Q: The target is a bacterial TIGR00296 family protein, with this sequence: MEKEKAKILINLARESIEKGLKGKMYEPENIDTSKEIKEEFNYKRGVFTSLYVYPEKKLRGCIGVPYPVYPLWKAVIISSYESAFCDPRFNPLKKEEFSKIVIELTILTEPEKLTGEPEDYINQIEIGKHGLIVQRGIFKGLLLPQVAIEWNFNEEEFLSETCLKAGLPDNAWKDKDTSVYRFSGILIKEKEPFGEIEVKDLSSL

The starting binder is a nanobody, numbered sequentially along its chain: DVQLVESGGGLVQPGGSLRLSCAASESFFEYWARAWYRQGPGEQRELVAVIEPDGTPNYADSVKGRFTISRDNAKNMVYLLMSNLRPEDTAVYYCNRLNWEPWGQGTQVTVSS

Predicted starting complex, target first:
């Protein structure tokens, strides 16, 4: 993703949060999003918005729209609002904090179902590049690529922990009734509040 | 801020029916999968039914064919129609966004003769 396009998405995130700080009920259809932005970012993606206190890099909020059910421009707007005001681990963002945070967007790629026998899944997973989705019936869970790095998981541990996230036994991925998907991501972050944008494409690692 | 209010529970005989309601106070109600959970005496809270934003439902095996989840996005409401109730359905029922941590008070369902 080009830095110009990444900046547009960060600006959407900033606008979503700013409107929420003004006490307005926020709906994606009510934002004056230009036709060009909607057309450019109409493809469906999961998105996580992470807010960090600058310069300490302390987490301030992180809520995602994890599954690719909405256009990217909508998902960014919803995820950013929710991260600022609806993350139950934190009080709603205050106006005085708005200039003291940095935004990181994690844009998830389209999930790809792993194929073959469960024994073949380990060879289809790259730690640090891929996230996982596990689904069996009503049970569904997702872990982001960075989780495996933070906790130092190997491929089998990553599969097992994703099963646990879904509310399944840790070996559920070995059952043919369990669907396992991989995805990757694009990281877009502000280096400082309202500052230069960094883009990292995990899918090209 | 999200507030969840469950209602419609009560005492019912085996084979009976109840309709649970959930009012959600939130800005983006229609964009989230909604779920009913239940917690029986001395049990862990378990997922019972899920309804996707587009209205597609899914159910735990223990309630398939007996329970129906639905939603009204215009009113920010989620419903659970429970039919052919059994004593093992006795629990406090909670609605929520799927995999969301804040919980409402729940509504008690008691299936007893």
């Amino acid at each position: 993703m080009e830095k110009e396009k990444a900046k547009i998405l960060i600006n959407l995130a900033r606008e979503s949060i700013e409107k929420g700080l003004k006490g307005k009920m926020y709906e994606p259809e009510n934002i004056d999003t230009s036709k060009e932005i909607k057309e450019e970012f109409n493809y469906k993606r999961g998105v996580f918005t992470s807010l960090y206190v600058y310069p300490e890099k302390k987490l301030r909020g992180c809520i995602g729209v994890p599954y690719p059910v909405y256009p990217l421009w909508k998902a960014v707007i919803i995820s950013s609002y929710e991260s600022a005001f609806c993350d139950p681990r934190f009080n709603p963002l205050k106006k005085e904090e708005f200039s003291k945070i940095v935004i990181e967007l994690t844009i998830l790629t389209e999930p790809e179902k792993l194929t073959g026998e469960p024994e073949d899944y380990i060879n289809q997973i790259e730690i640090g590049k891929h996230g996982l989705i596990v689904q069996r019936g009503i049970f569904k869970g997702l872990l982001l690529p960075q989780v495996a790095i933070e906790w130092n998981f190997n491929e089998e541990e990553f599969l097992s922990e994703t099963c646990l996230k879904a509310g399944l036994p840790d070996n559920a991925w070995k059952d043919k009734d369990t669907s396992v998907y991989r995805f990757s991501g694009i990281l877009i972050k502000e280096k400082e509040p309202f500052g230069e944008i960094e883009v990292k494409d995990l899918s090209s690692l | 801020d999200v507030q969840l209010v469950e209602s419609g529970g009560g005492l019912v005989q085996p084979g009976g029916s109840l309709r649970l309601s959930c009012a959600a106070s939130e800005s983006f109600f229609e964009y989230w999968a909604r779920a009913w959970y239940r917690q029986g005496p001395g049990e862990q809270r378990e997922l019972v039914a899920v309804i996707e934003p587009d209205g597609t439902p899914n159910y735990a095996d223990s309630v398939k064919g007996r329970f129906t989840i639905s939603r009204d996005n215009a009113k920010n409401m989620v419903y659970l129609l429970m039919s052919n109730l059994r004593p093992e359905d006795t629990a406090v029922y909670y609605c929520n966004r799927l995999n969301w941590e804040p919980w409402g008070q729940g509504t008690q369902v008691t299936v007893s003769s």

A: All structures and outcomes here are computer predictions, with no binding measured.

Q: The first trial replaces F with K at binder position 28, in CDR1. Does the variant hold the target more tightly?

A: Seemingly not; its predicted grip loosens. F28 packs against the target's Y26, E27, P28, I78, Y81 and E82, whereas the lysine variant has no reliable pose. Despite the nearby glutamates, this site probably needs a broad hydrophobic ring more than a positive charge.

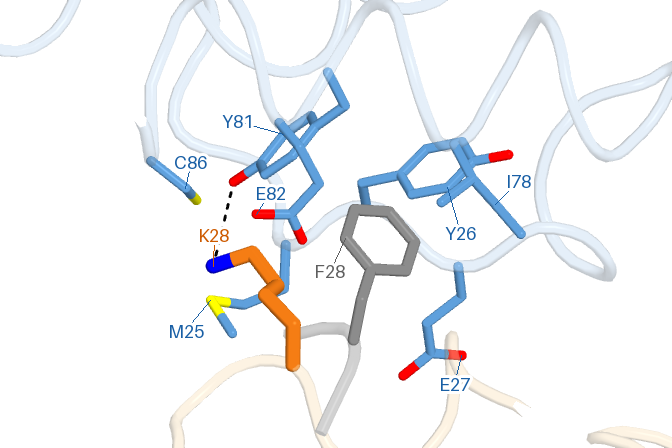
F to K at position 28 near target Y26, I78 and Y81, with the old side chain gray, the new one orange and target residues blue. Only one of the repeated predictions is pictured each time, with dashes for its possible hydrogen bonds; a bond that most other predictions lack is treated as absent in the text.

Q: What's the verdict on V to L at position 50, in CDR2, together with W to F at position 100, in CDR3?

A: Unfavorable: weaker predicted binding. V50 rests on target I138, and W100 on target I63 and P88. The variant cannot be placed confidently. Leucine may crowd its site or phenylalanine may cover too little, but their effects cannot be separated.

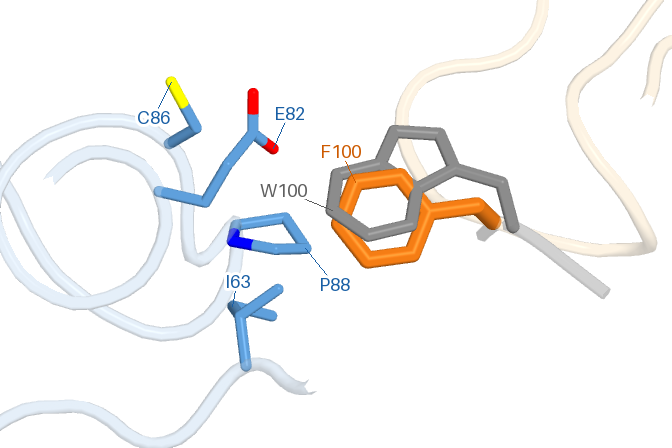
W to F at position 100, overlaid on the earlier pose, near target I63 and P88.

Q: Does Y to I at position 31, in CDR1, weaken or strengthen the association?

A: It is predicted to weaken it. Y31 packs on the target's P28, Y70 and I78 and hydrogen-bonds to its E29, while the backbone bonds to Y70. Isoleucine has neither ring nor hydroxyl, which may explain why the pose becomes uncertain.

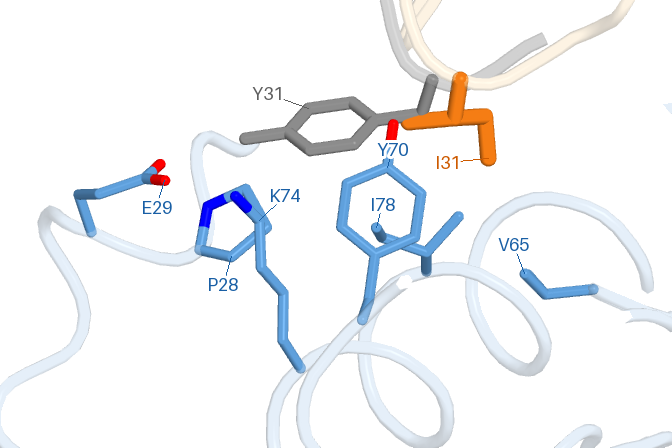
Y to I at position 31, near target P28, E29, Y70 and I78.

Q: Would P to D at position 102, in CDR3, outperform the best design so far?

A: Yes, it is predicted to, and it is carried forward. Both residues pack on target P88. Elsewhere, binder S27 gains a hydrogen bond to the backbone of target M25, while binder W32 loses contact with target I78. Removing proline may let the loop settle differently, though the contacts give no clear cause.

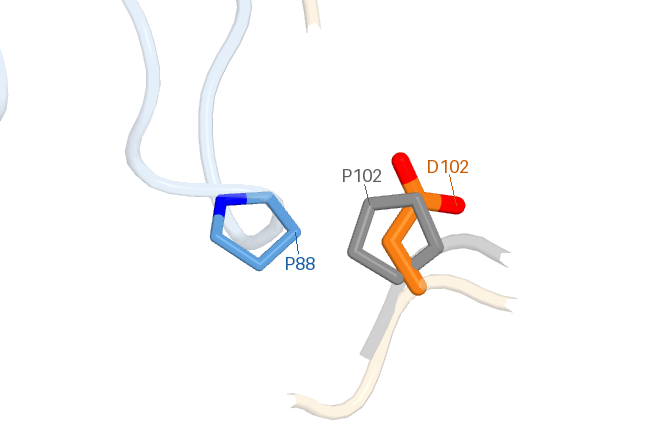
P to D at position 102, beside target P88.

Q: Does P to W at position 53, in CDR2, tighten the hold?

A: Seemingly not; the modelled grip loosens greatly. P53 only grazes target Y70, and tryptophan leaves no trustworthy pose. The large ring may not fit, or the loop may depend on proline's rigidity.

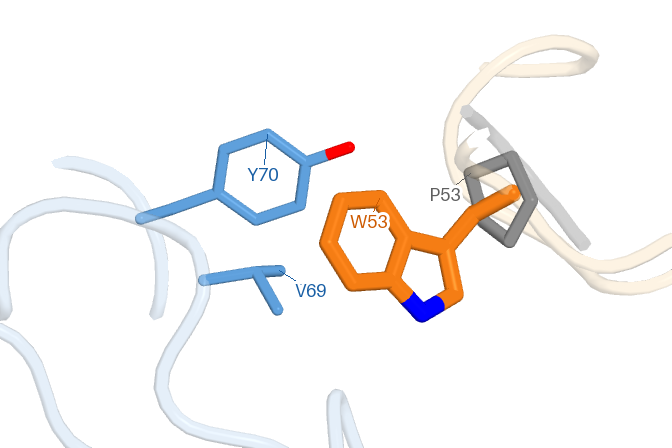
P to W at position 53, near target V69 and Y70.

Q: What's the verdict on N to D at position 99, in CDR3?

A: Unfavorable: binding is expected to weaken. N99 hydrogen-bonds to the backbone of target K140, and the aspartate variant has no dependable placement. Asparagine's amide can donate a hydrogen bond, which the similarly shaped aspartate cannot, so that may be the loss.

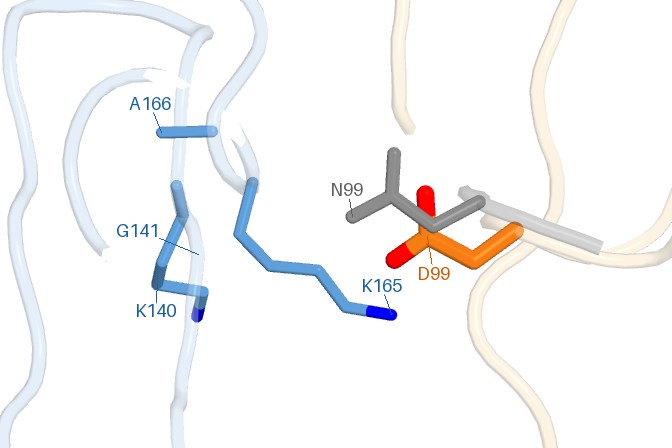
N to D at position 99, near target K140, G141 and K165.

Q: Does N to W at position 58, in CDR2, with W to V at position 100 weaken or strengthen the association?

A: It weakens it sharply in the prediction. N58 lies against target I138, and W100 covers target I63 and P88; afterward, the pose is unresolved. Added bulk at 58 and lost bulk at 100 are both plausible causes.

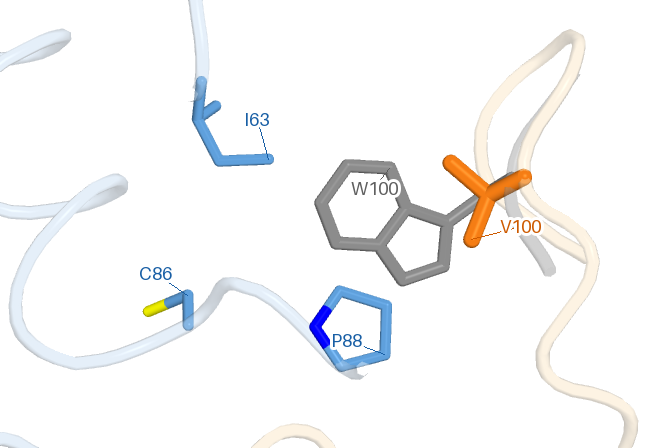
W to V at position 100, overlaid on the earlier pose, near target I63, C86 and P88.

Q: Would V to S at position 50 outperform the best design so far?

A: No, its predicted binding falls far short. Valine gives target I138 a greasy partner, while the serine variant finds no convincing pose. A small polar side chain probably shields that isoleucine poorly.

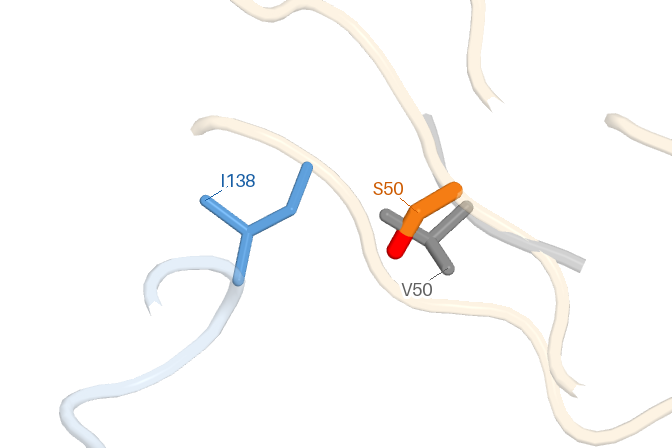
V to S at position 50, beside target I138.

Q: Does E to R at position 30, in CDR1, give a firmer hold?

A: Seemingly yes; the computed grip tightens, and the replacement stays. E30 sits close to the like charge of target E27, and arginine turns that into a salt bridge, apparently outweighing its own proximity to target K74. Binder F28 also gains a backbone hydrogen bond with target Y26, binder Y31 bonds to target E27, and binder W32 regains target I78.

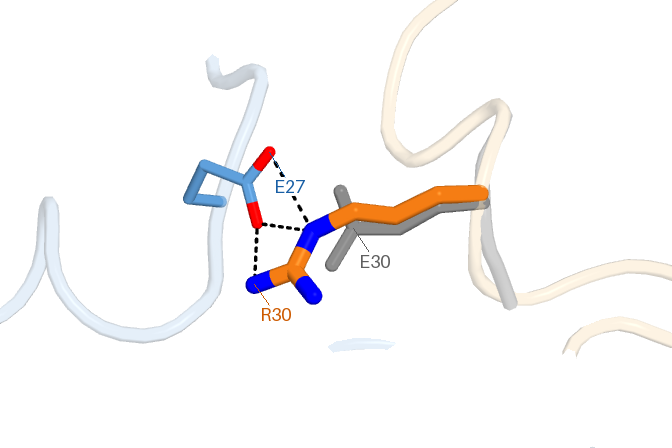
E to R at position 30, beside target E27.

Q: What's the verdict on Y to Q at position 59, in CDR2, with N to T at position 99?

A: Unfavorable: much weaker predicted binding. Before and after, position 59 only brushes target I138, and position 99 target K140. The losses lie elsewhere: binder F28 gives up its backbone bond with target Y26 and its packing on target E82, and binder V50 leaves target I138. The binder may shift, but neither replacement can be singled out.

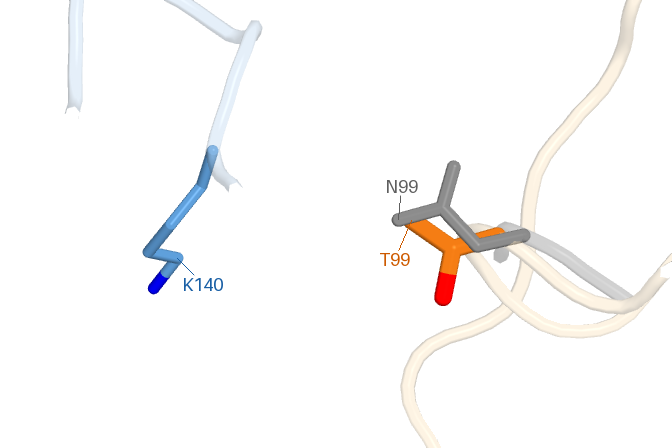
N to T at position 99, beside target K140.

Q: Does R to W at position 97, in CDR3, weaken or strengthen the association?

A: It is expected to weaken it greatly. R97 forms a salt bridge with target E82, and with tryptophan no clear pose emerges. A bulky neutral ring presumably leaves that glutamate without its countercharge.

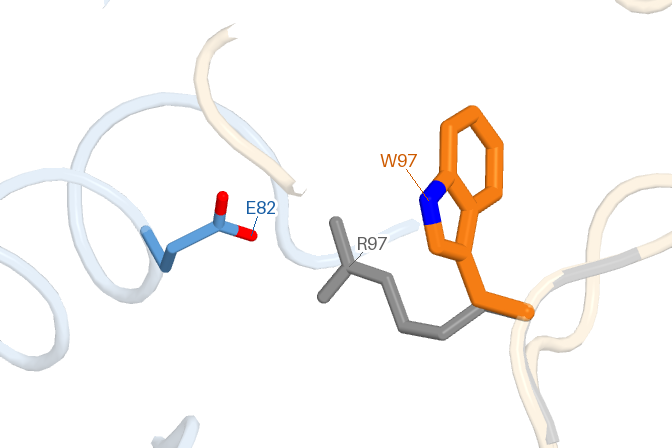
R to W at position 97, overlaid on the earlier pose, beside target E82.

Q: Would Y to D at position 59 plus L to Q at position 98, in CDR3, outperform the best design so far?

A: Yes, by prediction, and both are kept. Position 59 still only skims target I138. L98 has no steady target contact, but glutamine's amide hydrogen-bonds to the backbone of I138. Binder D102 picks up packing on target P88, while binder W100 loses target C86. The new bond is a plausible cause, though neither replacement is tested alone.

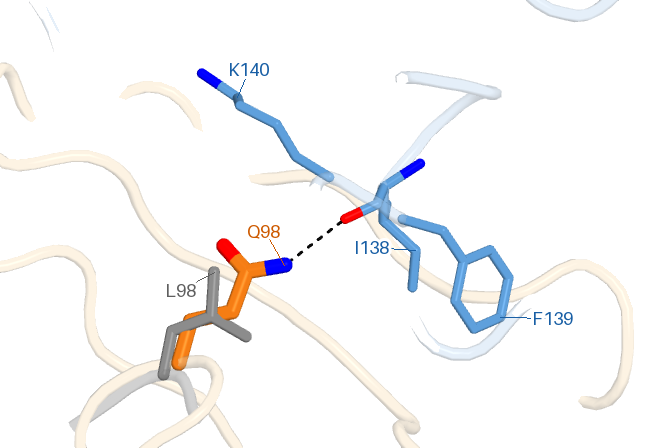
L to Q at position 98, near target I138, F139 and K140.

Q: Does N to M at position 58 hold the target more tightly?

A: Seemingly not; the predicted grip stays similar, so asparagine remains. N58 packs on target I138, and methionine reaches target G137 as well. Extra contact with this loop appears to add little.

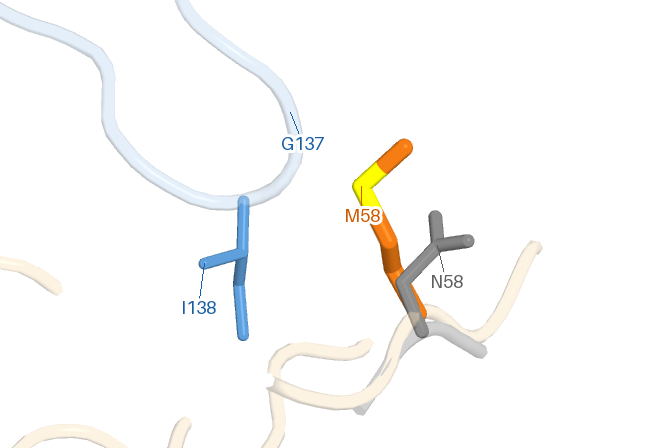
N to M at position 58, near target G137 and I138.

Q: What's the verdict on N to G at position 58?

A: Favorable: stronger predicted binding, and glycine is adopted. Where asparagine packs on target I138, glycine hardly touches it, so the contacts do not explain the gain. Extra room or backbone freedom may help.

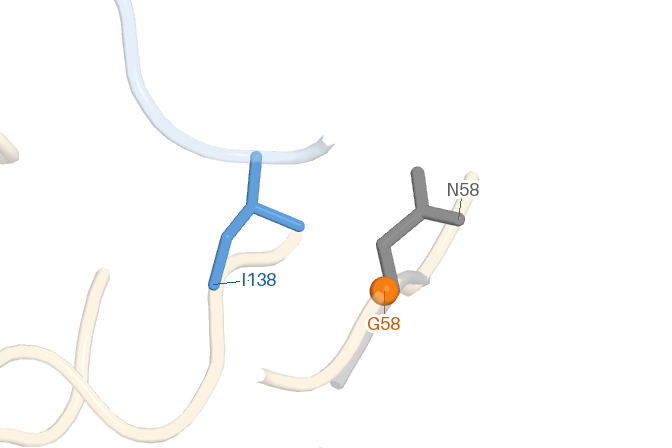
N to G at position 58, beside target I138.

Q: Does Y to L at position 31 weaken or strengthen the association?

A: It weakens it markedly in the model. Leucine keeps the packing on target P28, Y70 and I78 and the backbone bond to Y70, but loses the hydrogen bond to target E27. Binder W32 also loses target G64, though binder F28 gains target E82 and binder R30 forms a salt bridge with target E29. As with isoleucine, hydrophobicity alone seems a poor substitute for tyrosine.

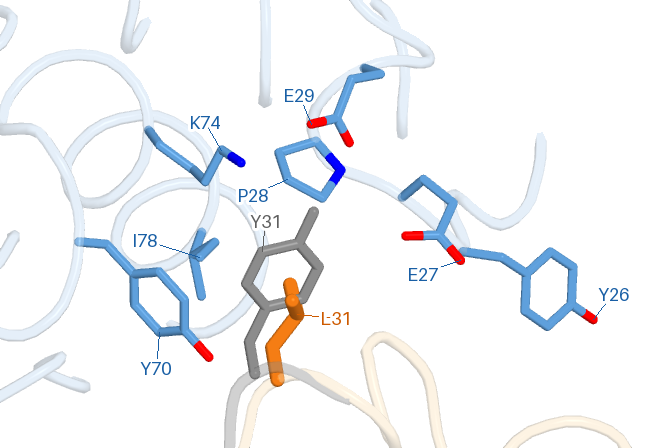
Y to L at position 31, near target E27, P28, Y70 and I78.

Q: Would D to K at position 102 outperform the best design so far?

A: No, predicted binding is on par, and aspartate stays. Both pack on target P88. Since opposite charges fare alike, the earlier gain here more likely comes from removing proline than from adding negative charge.

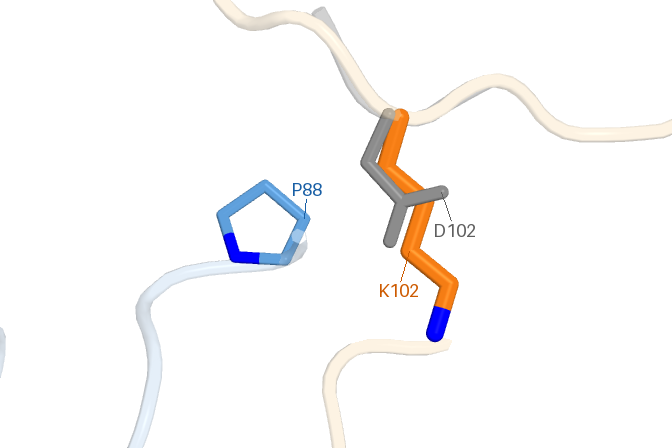
D to K at position 102, beside target P88.

Q: Which design is best overall?

A: The one carrying E to R at position 30, N to G at 58, Y to D at 59, L to Q at 98 and P to D at 102. It has a confidently modelled interface and is predicted to bind far better than the start.

Its sequence is: DVQLVESGGGLVQPGGSLRLSCAASESFFRYWARAWYRQGPGEQRELVAVIEPDGTPGDADSVKGRFTISRDNAKNMVYLLMSNLRPEDTAVYYCNRQNWEDWGQGTQVTVSS

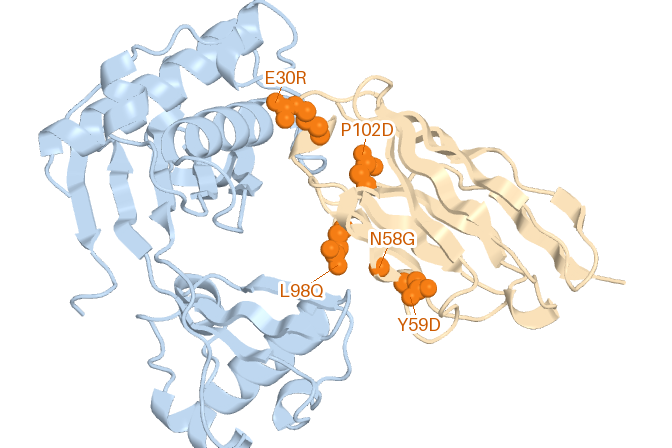
The final complex, with the target pale blue, the binder pale orange and side chains that differ from the start as orange spheres.

Q: What does this target want from a binder?

A: The predictions favor aromatic CDR1 residues on the target surface around P28 and I78: phenylalanine at binder position 28 and tyrosine, with its hydroxyl, at 31, beside the untested W32. They favor arginines at binder positions 30 and 97, facing target E27 and E82.

Along the target's I138 to K140 stretch, they favor hydrophobic valine at binder position 50 and amides at 98 and 99 that can bond to backbone, although Q98 is only tested alongside D59. Binder W100 covers target I63 and P88 and looks worth keeping, though it is never replaced alone. Glycine suits binder position 58, and either charge suits 102.

The binder choices they disfavor are lysine at 28, glutamate at 30, aliphatic residues at 31, serine at 50, aspartate at 99, and tryptophan at 53 or 97.